A tryptophan sits in a loop near the start of this target, an exposed aromatic ring beside an arginine and a run of small residues. Around it, the site mixes a nonpolar, alanine-rich helical surface with scattered charges. The target is a NUDIX hydrolase from Actinomycetes, part of a family known for cleaving nucleoside diphosphates linked to other groups.

Target sequence: MIEGDDVGWRAGPVPPGMPVVRVDGWLVDYAGRVLLHDHGDGIYRLPGGTPDGADTDVIATLRRHVLADARVTIAEAVHLGYEATGEPAQPKALISMVGRIGEILPCRDDAPGHRHARRLLTSLDAAPALLGRRAFGAQQAVAAALLAESRWDLPACSPLAFTTYAD

The binder was a 73-residue minibinder built from helices, two of which, helix 3 and helix 4, faced the target.

Starting design: DEFEEFYEEIFDKDAFDVIEDIFKNIDYGDFKEIYKVLKALIDYLTKVKGVDREDAINIVIALLDYFNEKRDE

The predicted pose of the binder on its target:
């Protein structure tokens, strides 16, 4: 079950042989805020995307999509876990990573409507509800916060800056 | 059971019984409650049991995952 029931998420590595179909990132800034795509109409997503054959590893997949779609660089990223999706007999992995944001580059100025997916910086506390993830999302967010604090000394539990859009 | 025996060695039997009771009653949808519990367990593992901090984080995340799955049974 994928809809509203994220029972497949596991901390730890993807089982051998399970195809990876998406890599998402809990990307945390200097102030301890996580980056979400705001698609409008109450739809928020973690940045990320599908691997392609040119990607050398899952971090490369994440870096490519995040730079292309959010204009954000990633200084460092580590594996957080995965969730199984698709048919139960042939599950596929959605990898979750936690990462430290490097730079938030300016948005392109080429069109007035280029804001179809805005860049929201918010607390890890608030993110699961925005993402539409219940208990499962809170567990991921807490795990991301703990790793971000431990690895990068980021104030991920209590951000030092307000929720804002990065434009 | 093999998982529980493993964790009973890490935490010892009496402490693990307390931990099990805590996870039985925790709100798995509450970021702040989960964070406080895991942070306290990490502090216990590092300060009392001498576990490296990154190892302690991995241990408590796996423990959270285990009890969340167990409570669904």
């Amino acid at each position: 079950m994928i809809e509203g029931d994220d029972v497949g998420w596991r901390a730890g590595p993807v089982p051998p042989g399970m195809p990876v179909v998406r890599v998402d990132g809990w990307l945390v800034d200097y102030a301890g805020r996580v980056l979400l795509h705001d698609h409008g109409d109450g739809i928020y997503r973690l940045p990320g995307g599908t691997p392609d054959g040119a990607d050398t590893d899952v971090i490369a997949t994440l870096r490519r999509h995040v730079l292309a779609d959010a204009r954000v660089t990633i200084a460092e990223a580590v594996h957080l876990g995965y969730e199984a999706t698709g048919e139960p007999a042939q599950p596929k992995a959605l990898i979750s990573m936690v990462g430290r944001i490097g730079e938030i580059l300016p948005c392109r100025d080429d069109a007035p409507g280029h804001r179809h997916a805005r860049r929201l910086l918010t607390s890890l506390d608030a993110a699961p509800a925005l993402l539409g993830r219940r208990a499962f999302g809170a567990q991921q967010a807490v795990a991301a916060a703990l790793l971000a604090e431990s690895r990068w000394d980021l104030p991920a539990c209590s951000p030092l800056a307000f929720t804002t859009y990065a434009d | 059971d093999e998982f529980e025996e493993f964790y009973e060695e890490i935490f010892d039997k009496d402490a693990f019984d307390v931990i099990e009771d805590i996870f039985k009653n925790i709100d798995y949808g509450d970021f702040k409650e989960i964070y406080k519990v895991l942070k306290a367990l990490i502090d216990y593992l590092t300060k009392v049991k001498g576990v490296d901090r990154e190892d302690a984080i991995n241990i408590v995340i796996a423990l959270l995952d285990y009890f969340n799955e167990k409570r669904d049974e």

That tryptophan is the target's W9, flanked by G8, R10 and A11. Nearby helices supplied A138, Q139, A141, V142, A145 and L146, with D125, E149 and R151 as charged landmarks. In the starting design, binder helix 3 laid F31, I34, Y35, L38 and I42 along the nonpolar stretch, while helix 4 brought E54 to the target's R151 and E69 to its R10. Every pose and every binding effect described here came out of a computation; none was measured in a laboratory. Each variant was compared with the best design so far, the incumbent.

The first variant combined F31E and I61T. On helix 3, F31 had rested against the target's L124, D125, A141, V142, A145 and C157; on helix 4, I61 had touched A143. With both swaps installed, the binder was predicted to prove far inferior, and the incumbent stayed. The model could not settle on a placement for either new residue. A likely factor is the negative charge that F31E put among mostly nonpolar neighbours and close to the target's D125, though the two swaps were not separated.

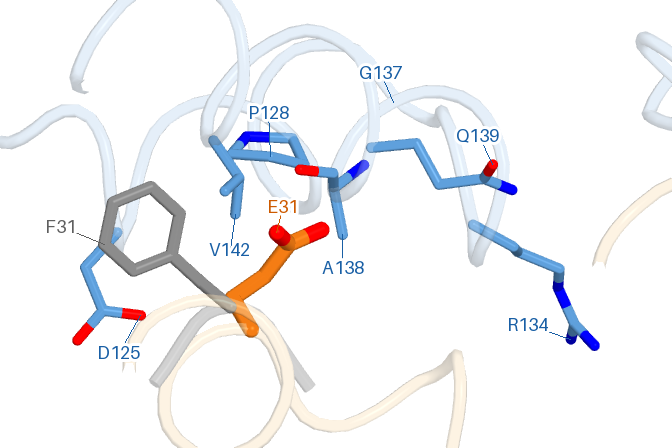
F31E laid onto the earlier design's pose, with the old side chain in gray, the new one in orange, and the target's D125, P128, R134, G137, A138, Q139 and V142 in blue. Here and below, any dashes link polar atoms that lie close in one sampled model; the description keeps to bonds found in a majority of the models.

Next came Y28M with L64T. Y28, in the loop before helix 3, had only grazed the target's A135, A138 and Q139, while L64 on helix 4 had leaned on Q139. The variant showed unchanged binding in the prediction, so the incumbent stayed. M28 and T64 both rested on Q139, which suggests that this polar residue accepts side chains of quite different character.

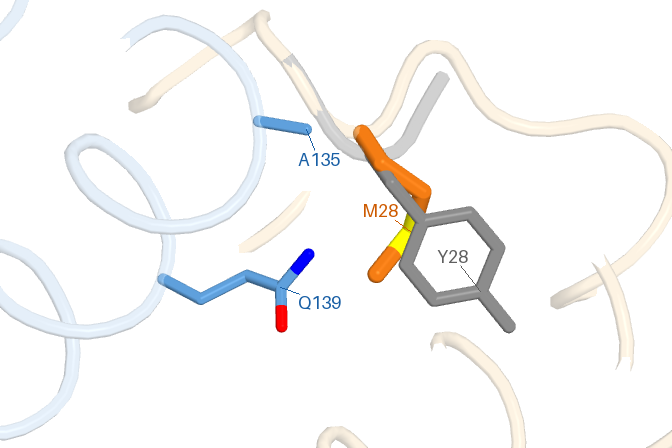
Y28M beside the target's A135 and Q139.

The third variant carried four swaps: F31K, Y35W, I61L and L64Q. F31, I61 and L64 had the contacts already described; Y35, on helix 3, had packed against the target's V142, L146, E149 and C157 and hydrogen-bonded to E149. Compared with the incumbent, this combination was predicted to reduce affinity for the target by a wide margin, and it was dropped. None of the four new residues found a dependable position. The lysine at 31 may have suffered from losing nonpolar contact, but the blame cannot be divided among the four.

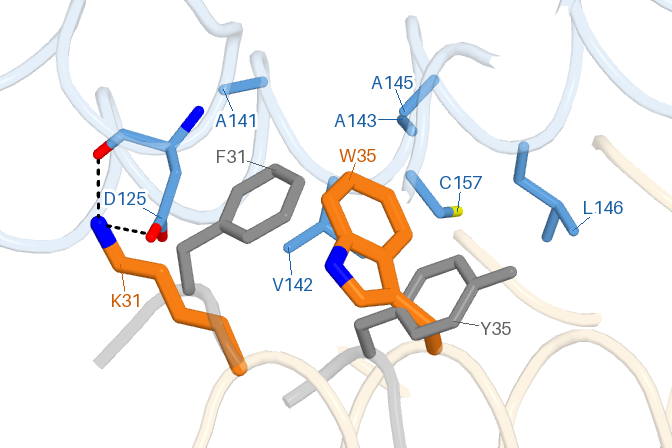
Y35W and F31K near the target's D125, A141, V142, A143, A145, L146 and C157.

Y35M then tested position 35 alone, replacing the tyrosine that touched V142, L146, E149 and C157. With Y35M installed, the binder was expected to prove inferior, and the incumbent held. M35 kept L146 and C157 and picked up A145, but lost V142 and the hydrogen bond to E149. Methionine's side chain has no polar hydrogen to offer, so the missing hydrogen bond probably contributed. Elsewhere, binder F31 let go of A141 and I57 let go of L146 and L147, while Y28 gained contacts with A138, Q139 and V142.

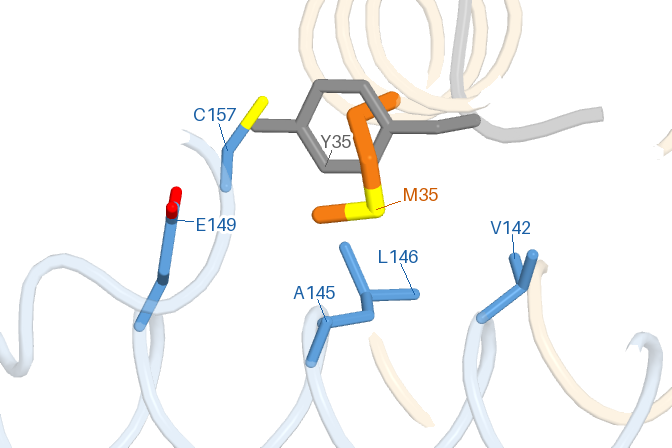
Y35M with the target's V142, A145, L146, E149 and C157.

F31L was also made alone, exchanging the ring that spanned L124, D125, A141, V142, A145 and C157 for a smaller nonpolar side chain. The F31L variant showed much poorer predicted binding, and the incumbent remained. No reliable contacts could be assigned to L31. Since leucine is also nonpolar, the likely loss here was the size and aromatic character of the phenylalanine.

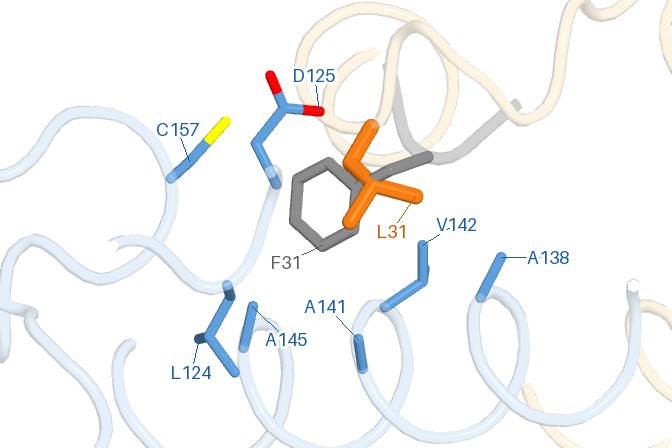
F31L with the target's L124, D125, A138, A141, V142, A145 and C157.

The following variant paired D65S with D72N, both on helix 4. D65 had made passing contact with the target's W9, R10, A11 and Q139, and D72 had no lasting contact at all. Compared with the incumbent, D65S plus D72N was predicted to enhance affinity for the target, and the pair was carried forward as the new incumbent. S65 hydrogen-bonded to the backbone of W9 and A11 and nestled against A11; N72 still touched nothing steadily. The small hydroxyl at 65 is the more plausible contributor, although the swaps were never tested apart.

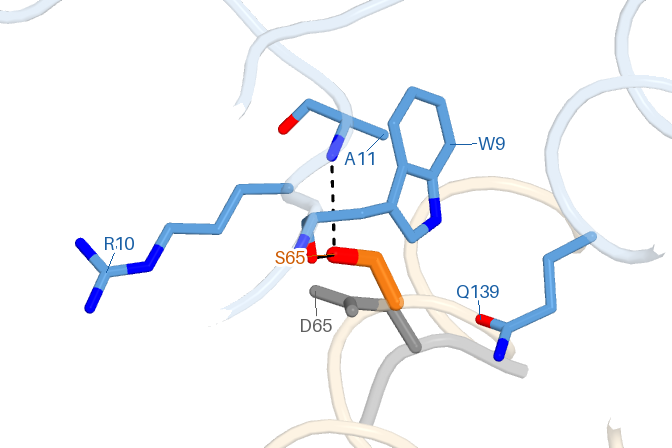
D65S near the target's W9, R10, A11 and Q139.

Y28W and S65Y came next, on that new background. Y28 now rested on the target's Q139, and S65 held its hydrogen bonds to the W9 and A11 backbone. With the two larger aromatics installed, the binder was predicted to prove inferior, so neither was kept. W28 stayed on Q139, and Y65 spread over W9, R10 and A11 without the backbone hydrogen bonds. Losing those bonds may have cost more than the added surface returned, but the two swaps arrived together.

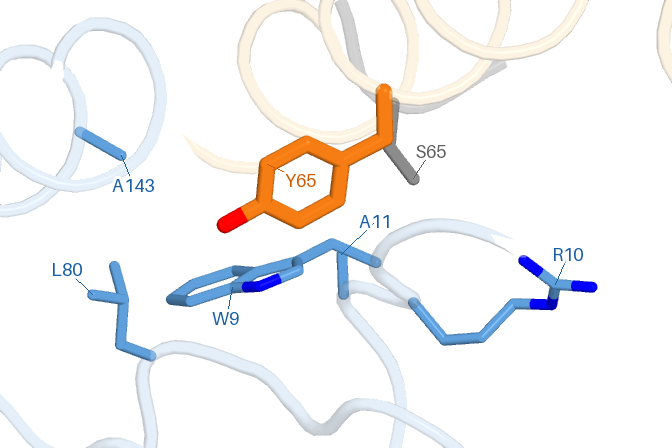
S65Y with the target's W9, R10, A11, L80 and A143.

Another four-swap variant followed: F31L, N58F, A62S and E69K. F31 now covered the target's L124, D125, A141 and V142; N58 and A62 lightly brushed L147 and A11, respectively; E69 formed a salt bridge with R10. The variant showed unchanged predicted binding, and the incumbent stayed. L31 reached D125, A138 and V142, F58 found G12, L80 and L147, and K69 settled on G8 with its positive charge close to that of R10. The new contacts of F58 may have offset losses elsewhere, including Y35's hydrogen bond to E149, but the contacts cannot confirm such a trade.

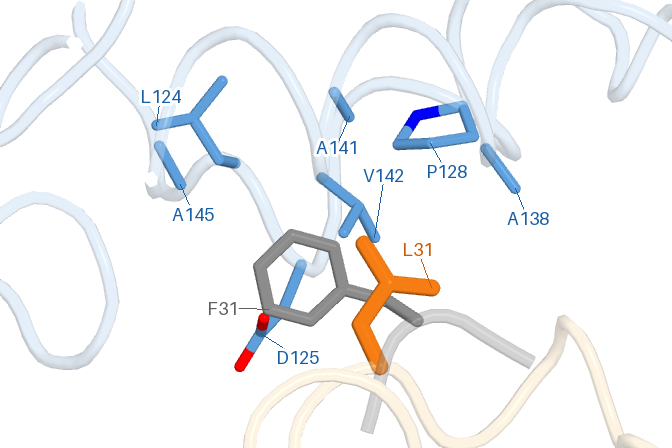
F31L with the target's L124, D125, P128, A138, A141, V142 and A145.

The next combination was F31H, I42L, E54Q and L64Q. F31 covered its usual patch, I42 sat against the target's L146, E54 formed a salt bridge with R151, and L64 touched Q139. Compared with the incumbent, the four together were predicted to reduce affinity for the target severely, and they were discarded. The model gave no trustworthy position for any of the new side chains. Histidine is aromatic but more polar than phenylalanine, which may fit this nonpolar patch poorly; E54Q also removed a charge that had paired with R151.

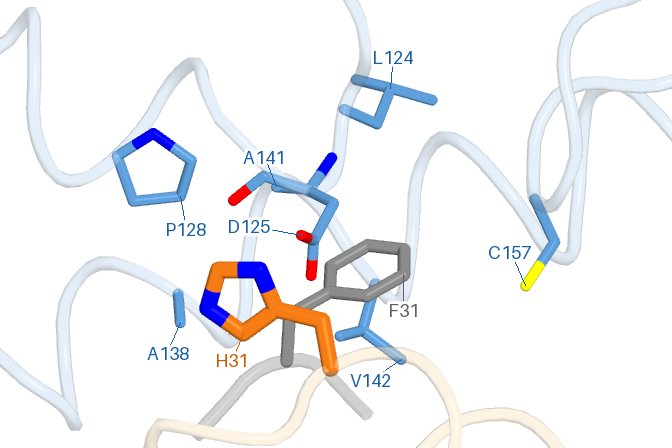
F31H with the target's L124, D125, P128, A138, A141, V142 and C157.

Y28E and I61T were then joined. Y28 had lain on the target's Q139, and I61 had touched A143 and L147. With both installed, the binder was expected to prove inferior, and the incumbent stayed. E28 merely skimmed A135, A138 and Q139, while T61 kept A143 but lost L147. A smaller, more polar side chain at 61 would be expected to cover less nonpolar surface, and glutamate gave up the ring at 28; either could have mattered.

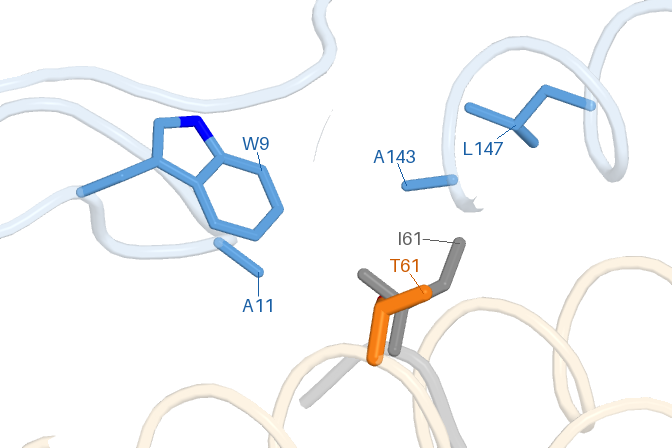
I61T with the target's W9, A11, A143 and L147.

Four more swaps came as a set: F31L, L38Y, E69M and R71T. F31 had its familiar contacts, L38 rested on the target's L146, E69 paired with R10, and R71 came only loosely near A135. The variant showed much poorer predicted binding and was set aside. L31 touched D125, P128, A138, A141 and V142, Y38 moved to V142, M69 kept some contact with R10, and T71 touched nothing steadily. Methionine cannot form the salt bridge that E69 had made, but with four changes this is only one possible reason.

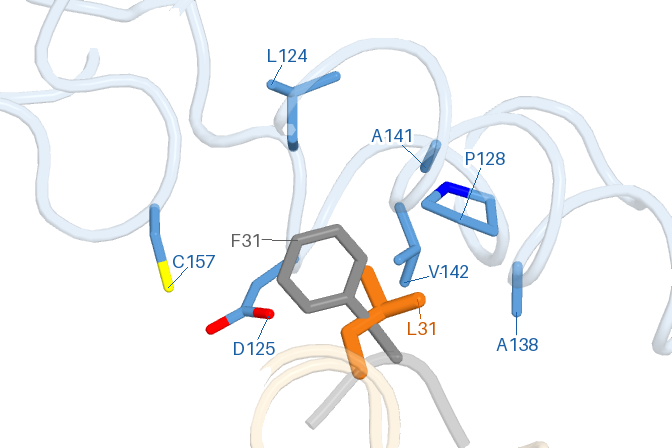
F31L with the target's L124, D125, P128, A138, A141, V142 and C157.

E69R reversed the charge at a single helix 4 position, where E69 had paired with the target's R10. Compared with the incumbent, E69R was predicted to enhance affinity for the target, and it was carried forward. R69 lay against G8 and R10 and hydrogen-bonded to the backbone of W9, despite two positive charges sitting close together. The likely explanation is that the longer side chain's new contacts outweighed both that repulsion and the lost salt bridge.

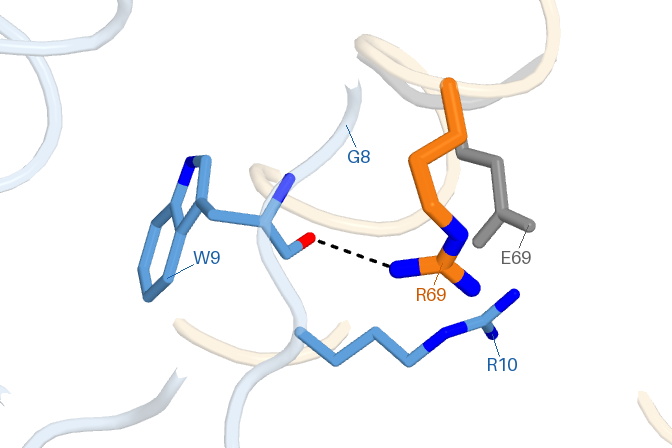
E69R with the target's G8, W9 and R10.

E73Q altered the binder's last residue, which had no steady contact with the target. With E73Q installed, the binder was predicted to prove equivalent, and the incumbent was left as it was. Q73 made no steady contact either, so a small effect is unsurprising.

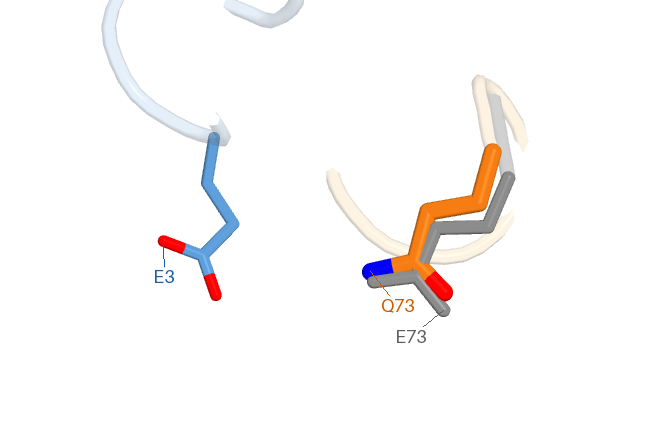
E73Q with the target's E3.

S65G stripped the side chain from position 65, where S65 had packed against the target's W9 and R10 and hydrogen-bonded to the backbone of A11. The S65G variant showed poorer predicted binding, and the incumbent stayed. G65 came no closer than a glancing contact with Q139. Glycine has no side chain with which to replace the serine's hydrogen bond, and that is the simplest reading of the loss.

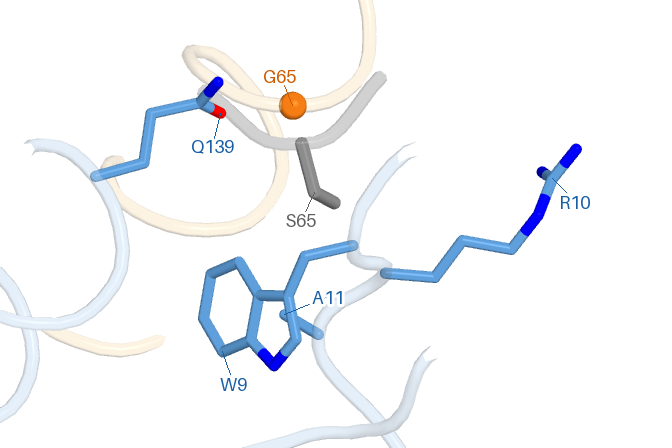
S65G with the target's W9, R10, A11 and Q139.

E54K, I57M, A62P and S65A followed as a group. E54 had paired with the target's R151, I57 had lightly met L146, L147 and S150, A62 had brushed A11, and S65 had its contacts around W9. Compared with the incumbent, the group was predicted to reduce affinity for the target drastically, and it was rejected. K54 lost touch with the target, M57 packed against L146 and L147, P62 met A11, and A65 kept only W9. Replacing a negative charge with a positive one near R151 was probably unhelpful, and proline can disrupt a helix, but their shares are unknown.

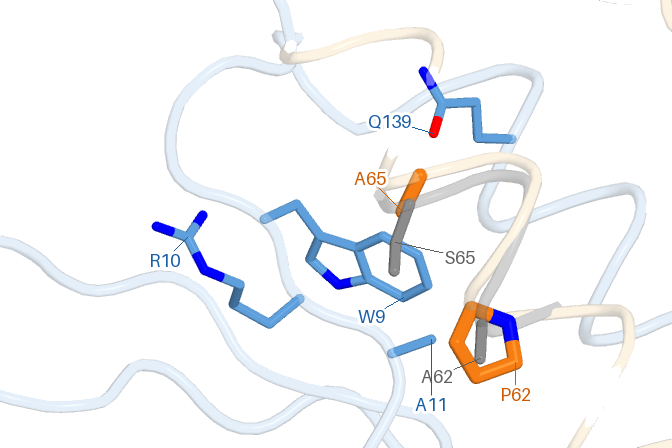
S65A and A62P with the target's W9, R10, A11 and Q139.

The next set was Y28D, K32S, S65G and R69S. Y28 had rested on the target's Q139, K32 had formed a salt bridge with D125, S65 had bonded to the A11 backbone, and R69 had reached G8, R10 and the W9 backbone. With all four installed, the binder was predicted to prove far inferior, and the incumbent stayed. D28 made only fleeting contacts, and the other three new residues held none. Several polar and charged interactions vanished at once, a plausible cause of the large drop.

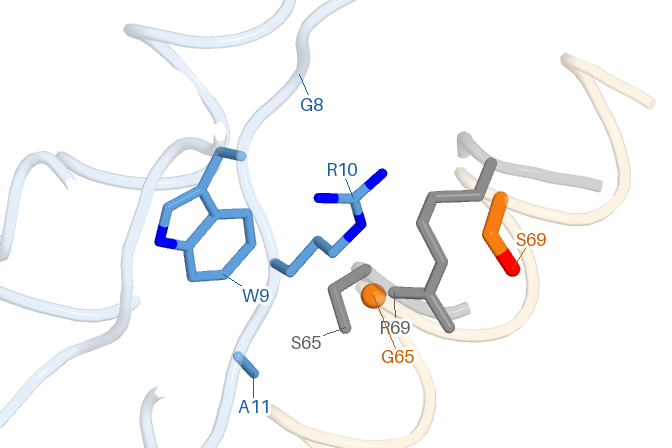
R69S and S65G with the target's G8, W9, R10 and A11.

F3E, F31Y, I57V and N58E were then combined. F3, on helix 1, had no steady contact; F31 covered the target's L124, D125, A141 and V142; I57 and N58 had only light contacts around L147. The variant showed better predicted binding, and all four swaps were carried forward. Y31 kept the whole of F31's patch, V57 settled on L146 and S150, and E58 formed a salt bridge with R151 as E54 lost its own. E3 remained without contact. The new charge pairing may have helped, but no single swap can claim the gain.

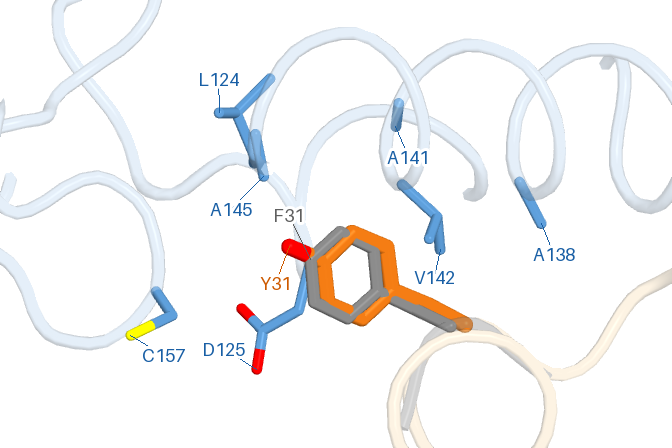
F31Y with the target's L124, D125, A138, A141, V142, A145 and C157.

Y28F removed one hydroxyl from the loop residue that rested on the target's Q139. Compared with the incumbent, Y28F was predicted to preserve affinity for the target, so the incumbent stayed. F28 kept the contact with Q139, suggesting that the hydroxyl contributed little.

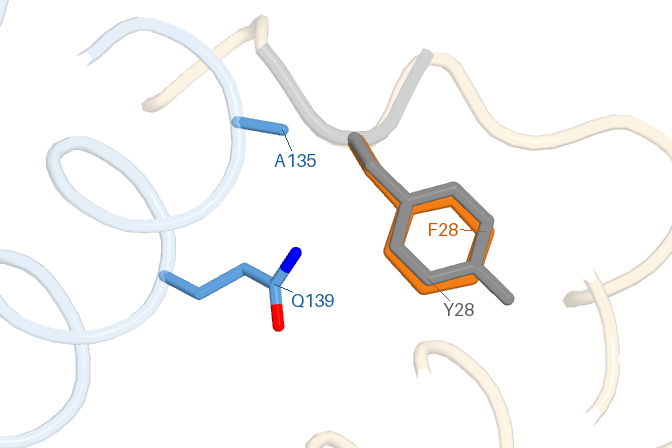
Y28F with the target's A135 and Q139.

Y35K returned to the helix 3 tyrosine, which touched the target's V142, L146 and C157 and hydrogen-bonded to E149. With Y35K installed, the binder was predicted to prove equivalent, and the incumbent was retained. K35 kept V142 and C157, lost L146, and hydrogen-bonded to the backbone of C157. That new polar contact may have made up for the one lost at E149.

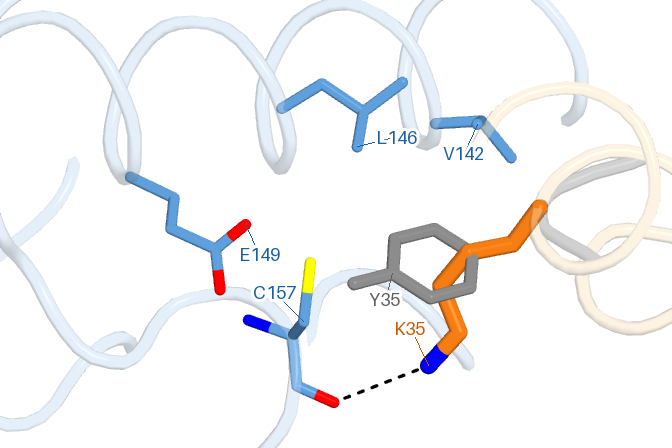
Y35K with the target's V142, L146, E149 and C157.

The best design overall was therefore the one carrying F3E, F31Y, I57V, N58E, D65S, E69R and D72N, predicted to bind far better than the starting design.

Final design: DEEEEFYEEIFDKDAFDVIEDIFKNIDYGDYKEIYKVLKALIDYLTKVKGVDREDAVEIVIALLSYFNRKRNE

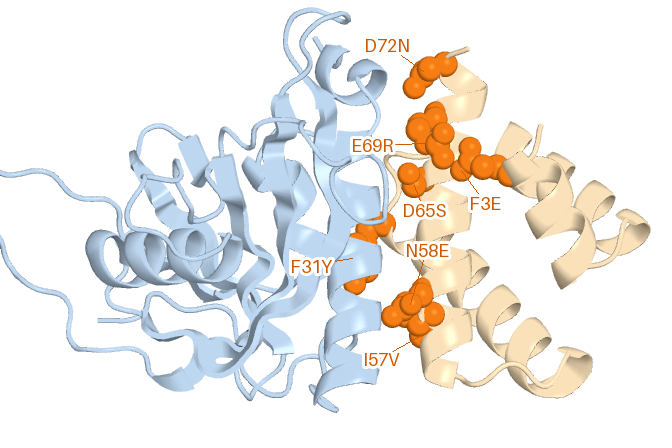
The whole final complex, with the target in pale blue, the binder in pale orange, and the side chains that differ from the start as orange spheres.

What the predictions favor at this site begins with a large aromatic at binder position 31, over the target's L124, D125, A141 and V142. Phenylalanine and tyrosine both served there; glutamate, lysine and histidine appeared only in variants that fell far behind. Leucine fell just as far alone, yet held level in one combination, so it looks risky rather than excluded. Around that residue, I34, L38 and I42 supply nonpolar contacts, mainly to V142 and L146. Position 35 seems to want a side chain that combines reach with a hydrogen bond: tyrosine and lysine scored alike, while methionine lost ground.

On helix 4, position 65 favors a small side chain with a hydroxyl, able to bond to the backbone beside W9. Glycine alone was worse, and the variants with alanine or tyrosine also lost, though in company. Position 69 favors arginine, whose reach to the W9 loop apparently matters more than matching charge with R10. A nonpolar residue at 61 is a sensible default, since both variants with threonine there lost, but leucine's one trial was also a losing combination. A negative charge near R151, from position 54 or 58, looks useful without being proven on its own. Position 28 is more forgiving: tyrosine and phenylalanine were equivalent, and methionine was tolerated, whereas acidic residues appeared only in losing combinations. The things to avoid are charge in the nonpolar patch under position 31, lost hydrogen bonds around W9, and the assumption that every arginine on the target needs an acid opposite it.